The target is D,D-heptose 1,7-bisphosphate phosphatase from Calditrichota, an enzyme that removes a phosphate from a seven-carbon sugar. The site spans loops and helices, mixing charged side chains with tyrosines and a methionine. The binder is a 93-residue minibinder.

Target sequence: MKKAVFLDRDGTINEEMGYINHASRFIIFDFVPEAIKILNECGFLVLIVTNQSGVARGYFSEELLISLHNNLIAKVEKNQAKIEKIYYCPHHPNEGIKKYKLDCNCRKPKPGMIEMARDEYNIDLGDSYIIGDRYKDVQFGQNMGLHTIMVLTGYGLGEYSYQNKDWPTQPEYICNNLLDAANLIKSIQSKY

Starting binder: MEELEEFENEEEIEQNAQFIADEIIEDYEDEDIDEELLEELKELLKEYAKKLFKIKNLGNYQQAKEKMPEIIFKYKGNIPERIKALKELLAKQ

Predicted complex (target, then binder):
Amino acid sequence: MKKAVFLDRDGTINEEMGYINHASRFIIFDFVPEAIKILNECGFLVLIVTNQSGVARGYFSEELLISLHNNLIAKVEKNQAKIEKIYYCPHHPNEGIKKYKLDCNCRKPKPGMIEMARDEYNIDLGDSYIIGDRYKDVQFGQNMGLHTIMVLTGYGLGEYSYQNKDWPTQPEYICNNLLDAANLIKSIQSKY
Amino acid sequence: MEELEEFENEEEIEQNAQFIADEIIEDYEDEDIDEELLEELKELLKEYAKKLFKIKNLGNYQQAKEKMPEIIFKYKGNIPERIKALKELLAKQ
Repeated sequence: MKKAVFLDRDGTINEEMGYINHASRFIIFDFVPEAIKILNECGFLVLIVTNQSGVARGYFSEELLISLHNNLIAKVEKNQAKIEKIYYCPHHPNEGIKKYKLDCNCRKPKPGMIEMARDEYNIDLGDSYIIGDRYKDVQFGQNMGLHTIMVLTGYGLGEYSYQNKDWPTQPEYICNNLLDAANLIKSIQSKY
Repeated sequence: MEELEEFENEEEIEQNAQFIADEIIEDYEDEDIDEELLEELKELLKEYAKKLFKIKNLGNYQQAKEKMPEIIFKYKGNIPERIKALKELLAKQ
């Protein structure tokens, strides 16, 4: 079985900008290619799982979304690192245009994107991580049996600072950013 | 120092600001809340987000964006306090 790191996109990989309808607003953090390289070198598949309800709302096309993701993949590969696959949910149950107005199984916190990745790559979720900048990513990861890391980029610092004492469960780890999270995972892996 | 590229037009700024406001309002869908207060909050959030998206310097954008988490998380469930905080931020012009 394989091990993976599941990444949220917005606020973890790129600046939180609301919805992103132009390449110029897709600002990938400078540390991301190196972070992904570290995770690859530790033997992890790196996978992105992201809700993209801007497609459902008609604010940008699925075609644009795919183009942005291809640019991200190219930037990472140029630095000798690899994103194995990007899973995205273009649906919304209430705010969708026609075919995207759907109460689907893929919109987080529903399990569909993780289940697809698990089945496609034969992933052991118990040896795998989820990394995101929101507490809802932590809860999602815990419900899926993943190790959880919250990063303080995006909305993470604010949500942690104002809400963490009210959380019913804590993230397993808290890191300043994705690079720190990758180095933490590397440190954990070297103990075994 | 990195500069953000401008949005191509005002309609795109409006749509992104609306998206931010809608995402924040989604946190209240489970609550029995005065609809007029919720609409006032939405309009103020949209007004603040529009100002945020016009900032061209990335460092200044990041500093200005730091105020948004206070509005989103500090006063969660307290619409009057969020409205008050937003009005104070907007009045600093």

Every structure here is predicted, and every verdict on binding is computed from those structures rather than measured. Each step makes swaps in the current lead, the best binder so far, and is compared with it.

Step 1 is E26R/E70D. The binder's Glu26 forms a salt bridge with the target's Arg107, and its Glu70 rests against the target's Tyr162. The variant ranks far lower, so the starting design stays. No reliable pose emerges. Placing arginine opposite arginine is a plausible cause, though the shorter side chain at 70 may contribute.

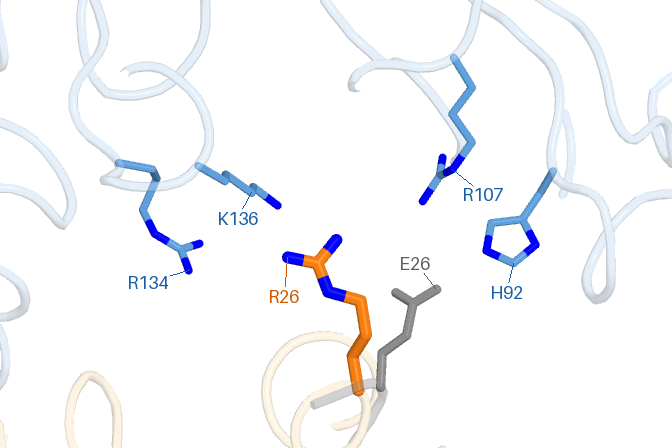
E26R near the target's His92, Arg107, Arg134 and Lys136, with the old side chain gray, the new one orange and target residues blue. Dashes in these pictures mark polar contacts in a single prediction; a bond that most other predictions lack is treated as absent in the text.

Step 2 tries E6S/F7Y/E70M. The binder's Glu6 grazes the target's Arg25, its Phe7 lies against that arginine, and its Glu70 meets the target's Tyr162. This is a poorer predicted binder and is set aside. Met70 keeps its contact, but Ser6 has no steady partner and Tyr7 only brushes Arg25, perhaps loosening the binder's opening loop.

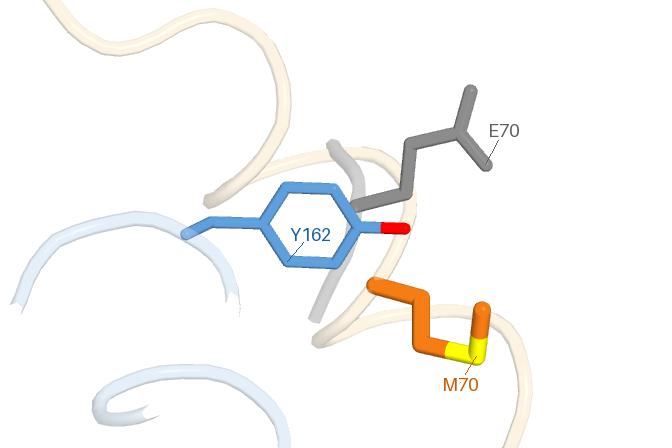
E70M beside the target's Tyr162.

Step 3 combines F7W/E23W/E70M. The binder's Phe7 and Glu70 touch the target's Arg25 and Tyr162, respectively, while its Glu23 has no consistent contact. The design ranks far lower and is dropped. Its placement on the target is uncertain. Two bulky tryptophans may be hard to fit, but no single swap can be blamed.

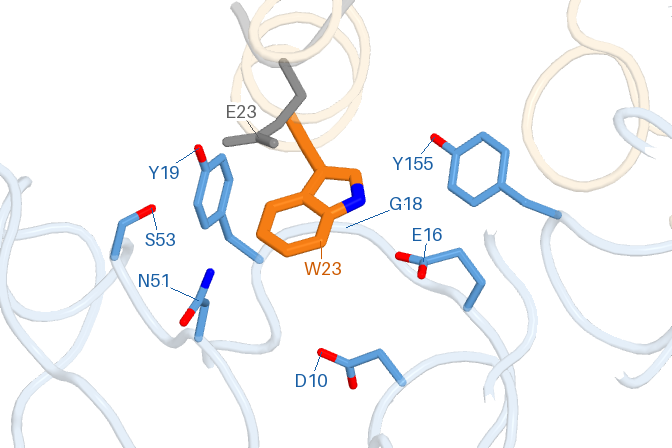
E23W near the target's Glu16, Gly18, Tyr19 and Tyr155.

Step 4, E2Q/E66Q, replaces two binder glutamates that have no steady hold on the target. The result is a better predicted binder and becomes the current lead. Neither glutamine finds a steady partner, although the binder's Gln62 now touches the target's Met17. The contacts leave the gain largely unexplained; trimming negative charge from an acidic binder might help.

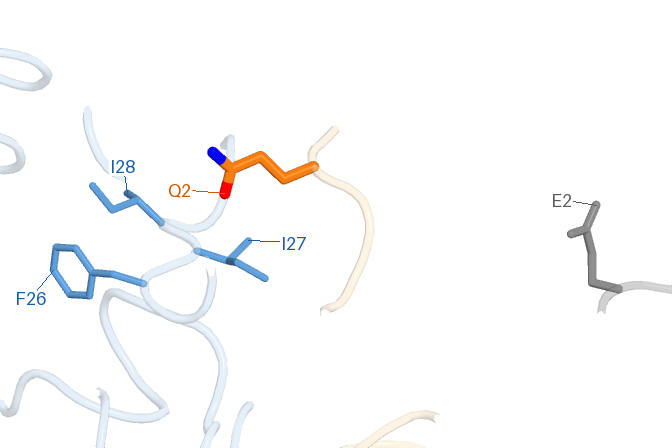
E2Q with the target's Phe26, Ile27 and Ile28.

Step 5 makes I20M/P69V. The binder's Ile20 has no regular target contact, and its Pro69, in helix 3, leans on the target's Tyr162. The pair ranks higher and is carried forward. The pose shifts, with Met20 reaching the target's Met17 and Val69 settling against the target's Tyr155. Added nonpolar contact could explain this, as could removing a proline, which cannot donate a helical backbone hydrogen bond.

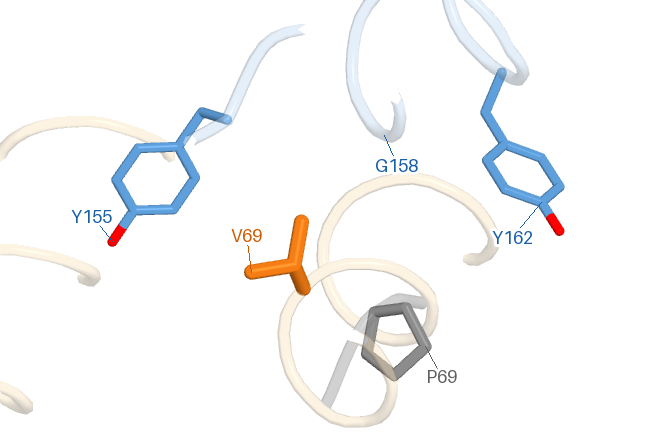
P69V among the target's Tyr155, Gly158 and Tyr162.

Step 6 is N16Q/Y61E. The binder's Asn16 hydrogen-bonds to the target's Asn21. Its Tyr61 lies against the target's Met17 and bonds to the backbone of the target's Glu16. A far poorer predicted binder results, and the lead holds. Gln16 keeps the bond to Asn21, while Glu61 trades both tyrosine contacts for a salt bridge with the target's Arg25. That bridge probably cannot replace a ring that supplies both packing and a hydrogen-bond donor, though the swaps are not tested separately.

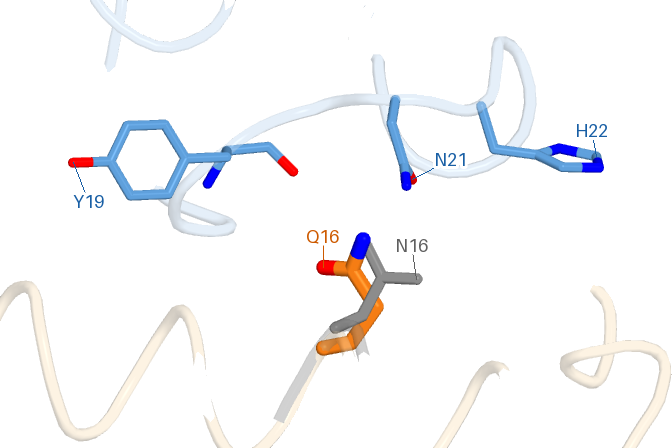
N16Q near the target's Tyr19, Asn21 and His22.

Step 7 brings D27T/Q66R/K74I. The binder's Asp27 pairs with the target's Arg134, its Gln66 skims the target's Gly154, Leu157 and Gly158, and its Lys74 lies along the target's Tyr162. The trio ranks lower and is discarded. In a shifted pose, Arg66 bridges to the target's Glu15, but Thr27 and Ile74 make only glancing contact. The new salt bridge apparently fails to cover those losses.

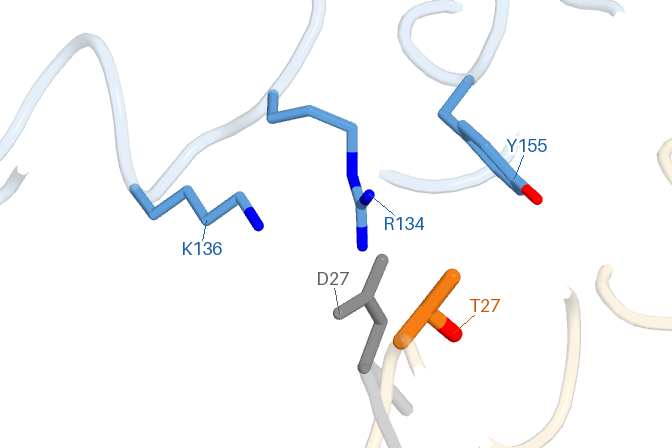
D27T beside the target's Arg134, Lys136 and Tyr155.

Step 8 is the single swap K74E, reversing the charge of the binder lysine that rests on the target's Tyr162. It is a poorer predicted binder, so lysine stays. Glu74 still touches the ring, so lost contact is not the explanation. An aromatic face may prefer lysine's long, positively tipped chain, or more negative charge may be unwelcome near the target's Glu159.

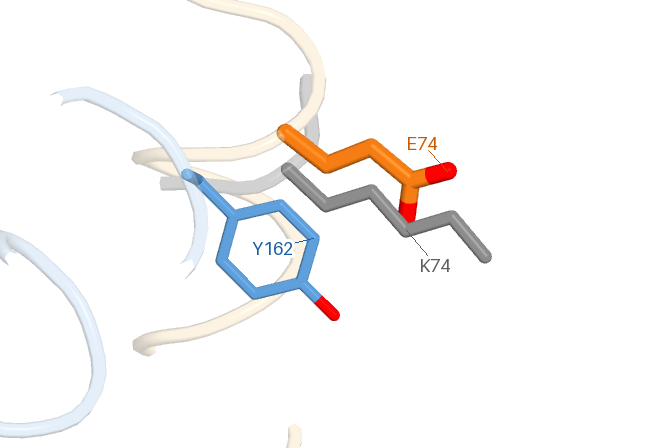
K74E against the target's Tyr162.

Step 9 tests K65F. The binder's Lys65 hydrogen-bonds to the backbone of the target's Glu16. The variant ranks higher and takes over as the current lead. Phe65 gives up that bond and nestles against the target's Glu16, Gly154 and Tyr155. Nearby, the binder's Gln66 gains a hydrogen bond to the Gly154 backbone, and its Glu70 gains one to the target's Tyr162. The gain belongs to this one swap, probably because a broad ring fills the space better than a flexible lysine.

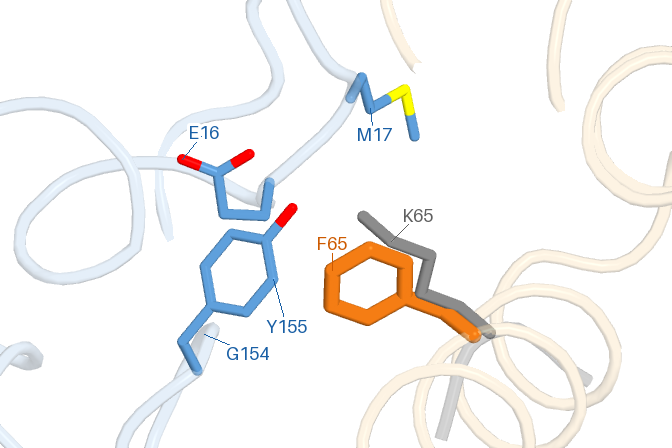
K65F among the target's Glu16, Met17, Gly154 and Tyr155.

Step 10 pairs E12R/K76Y. The binder's Glu12 just brushes the target's His22, and its Lys76 sits against the target's Gln163. This design ranks far lower and is not kept. Arg12 finds no steady partner, while Tyr76 preserves the Gln163 contact. Elsewhere, the binder's Leu4 and Met20 lose the target's Ile27 and Met17, respectively. These changes do not clearly account for so large a fall.

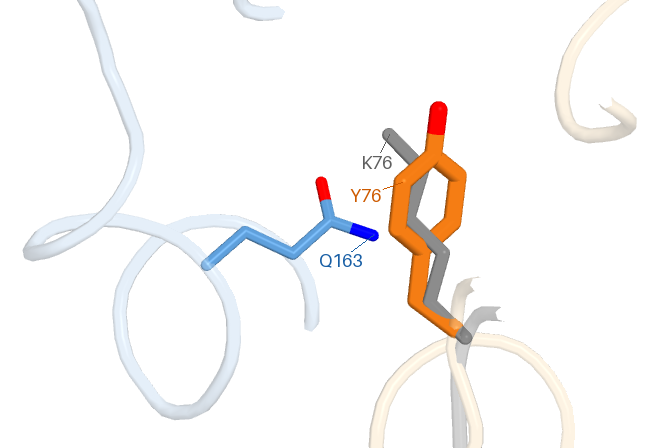
K76Y next to the target's Gln163.

Step 11 is E12K/F73P. The binder's Glu12 again grazes the target's His22, while its Phe73 spreads across the target's Tyr155, Gly158, Glu159, Tyr162 and Gln163, with a backbone hydrogen bond to Gln163. The variant is a far poorer predicted binder, leaving the lead unchanged. Lys12 has no stable contact, and Pro73 loses Tyr155, Glu159 and the hydrogen bond. Proline covers less surface and may distort the helix. Still, this step and the previous one both put a positive charge at 12, which could also be costly.

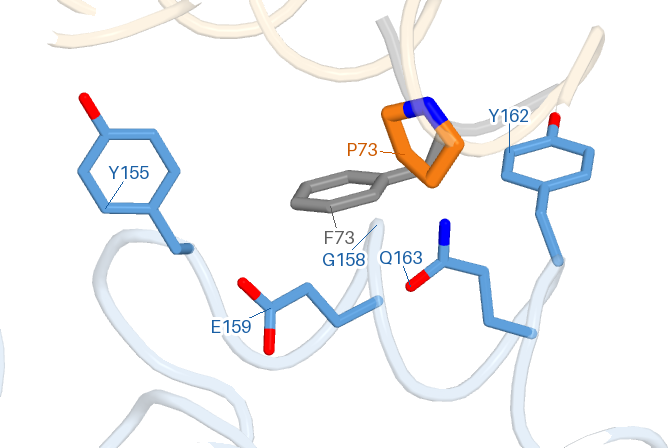
F73P with the target's Tyr155, Gly158, Glu159, Tyr162 and Gln163.

Step 12 makes E26D/D27N. The binder's Glu26 bridges to the target's Arg57 and Arg107 and hydrogen-bonds to the target's His92. Its Asp27 bridges to the target's Arg134 and Lys136. The pair ranks lower, and the original residues remain. Asp26 retains all its partners, but neutral Asn27 offers only hydrogen bonds in place of two salt bridges. As in step 7, losing charge at 27 is a likely, though not isolated, cause.

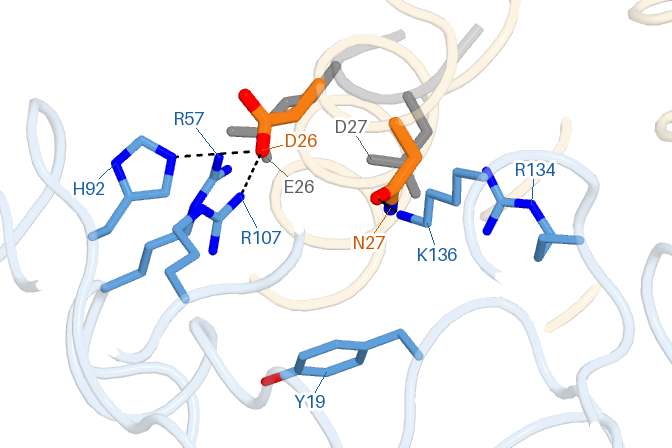
E26D/D27N facing the target's Arg57, His92, Arg107, Arg134 and Lys136.

Step 13 combines E6A/F7Y/Q62R. The binder's Glu6 has no steady contact, its Phe7 lies against the target's Arg25, and its Gln62 hydrogen-bonds to the target's Glu15. The combination is a better predicted binder and is adopted. Ala6 grazes Arg25, Tyr7 stays against it, and Arg62 forms a salt bridge with Glu15. The binder's Glu23 also pairs with the target's Arg57 and no longer crowds the target's Glu16. Better charge matching may be the reason. F7Y also appeared in the lower-ranked step 2, so its own value is unclear.

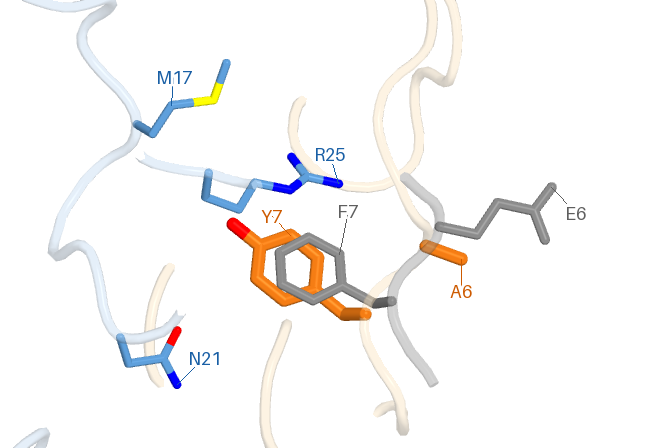
F7Y/E6A near the target's Met17, Asn21 and Arg25.

Step 14 tries E70N/K74T. The binder's Glu70 and Lys74 both rest on the target's Tyr162, and Glu70 also hydrogen-bonds to it. The design ranks lower and is passed over. Both replacements still touch the ring, but the hydrogen bond disappears. Shorter side chains may hold this tyrosine less well.

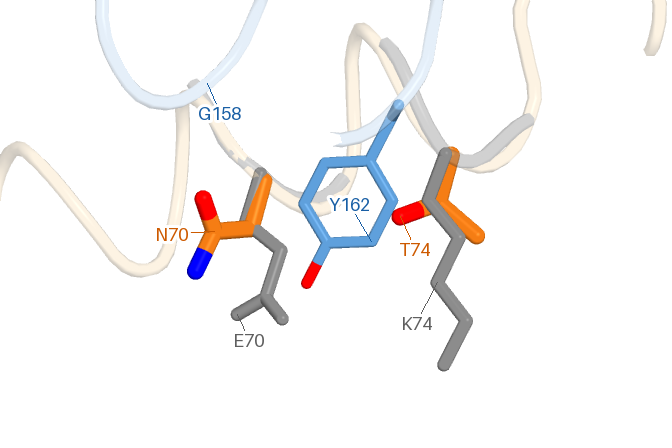
E70N/K74T beside the target's Gly158 and Tyr162.

Step 15, A6E/R62Q/F65K, restores three starting residues. The binder's Ala6 skims the target's Arg25, its Arg62 bridges to the target's Glu15, and its Phe65 contacts the target's Glu16, Gly154 and Tyr155. This is a poorer predicted binder, so the lead stands. Glu6 still only grazes Arg25, Gln62 returns to a hydrogen bond, and Lys65 exchanges the ring's packing for a bond to the Glu16 backbone. The lost salt bridge and aromatic contact probably matter, consistent with steps 9 and 13.

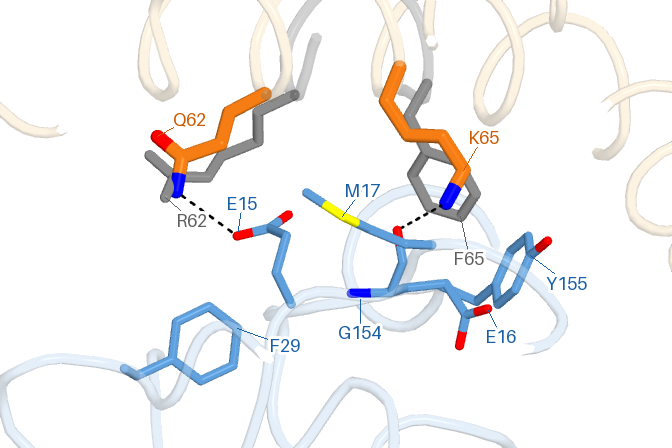
F65K/R62Q near the target's Glu15, Glu16, Gly154 and Tyr155.

The best design is the one from step 13, carrying E2Q/E6A/F7Y/I20M/Q62R/K65F/E66Q/P69V. It ranks far higher than the start, and its interface is predicted with confidence.

Final binder: MQELEAYENEEEIEQNAQFMADEIIEDYEDEDIDEELLEELKELLKEYAKKLFKIKNLGNYRQAFQKMVEIIFKYKGNIPERIKALKELLAKQ

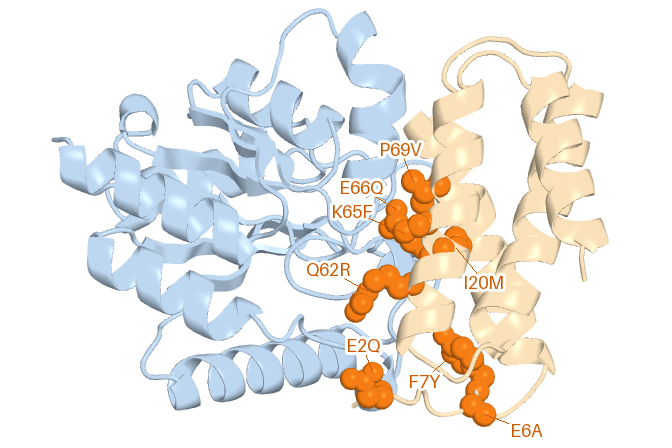
The whole final complex, with the target pale blue, the binder pale orange and side chains that differ from the start as orange spheres.

The predictions favor a binder that matches the target's charges and covers its tyrosines. On binder helix 1, that means acidic residues at 23, 26 and 27, facing the target's Arg57, Arg107, Arg134 and Lys136, with the binder's Phe19 lying against the target's Tyr19 and Tyr59. On helix 3, they favor tyrosine at 61 against the target's Met17, arginine at 62 for the target's Glu15, and phenylalanine at 65 and 73 with valine at 69 around the target's Tyr155. Glutamate at 70 and lysine at 74 suit the target's Tyr162.

Single swaps directly support only Phe65 over lysine and Lys74 over glutamate; the rest is inferred from grouped swaps and modelled contacts. With that caveat, the predictions argue against removing the negative charge at binder positions 26 or 27, putting positive charge at 12, adding tryptophans at 7 and 23, placing proline at 69 or 73, or giving up the rings at 61, 65 and 73.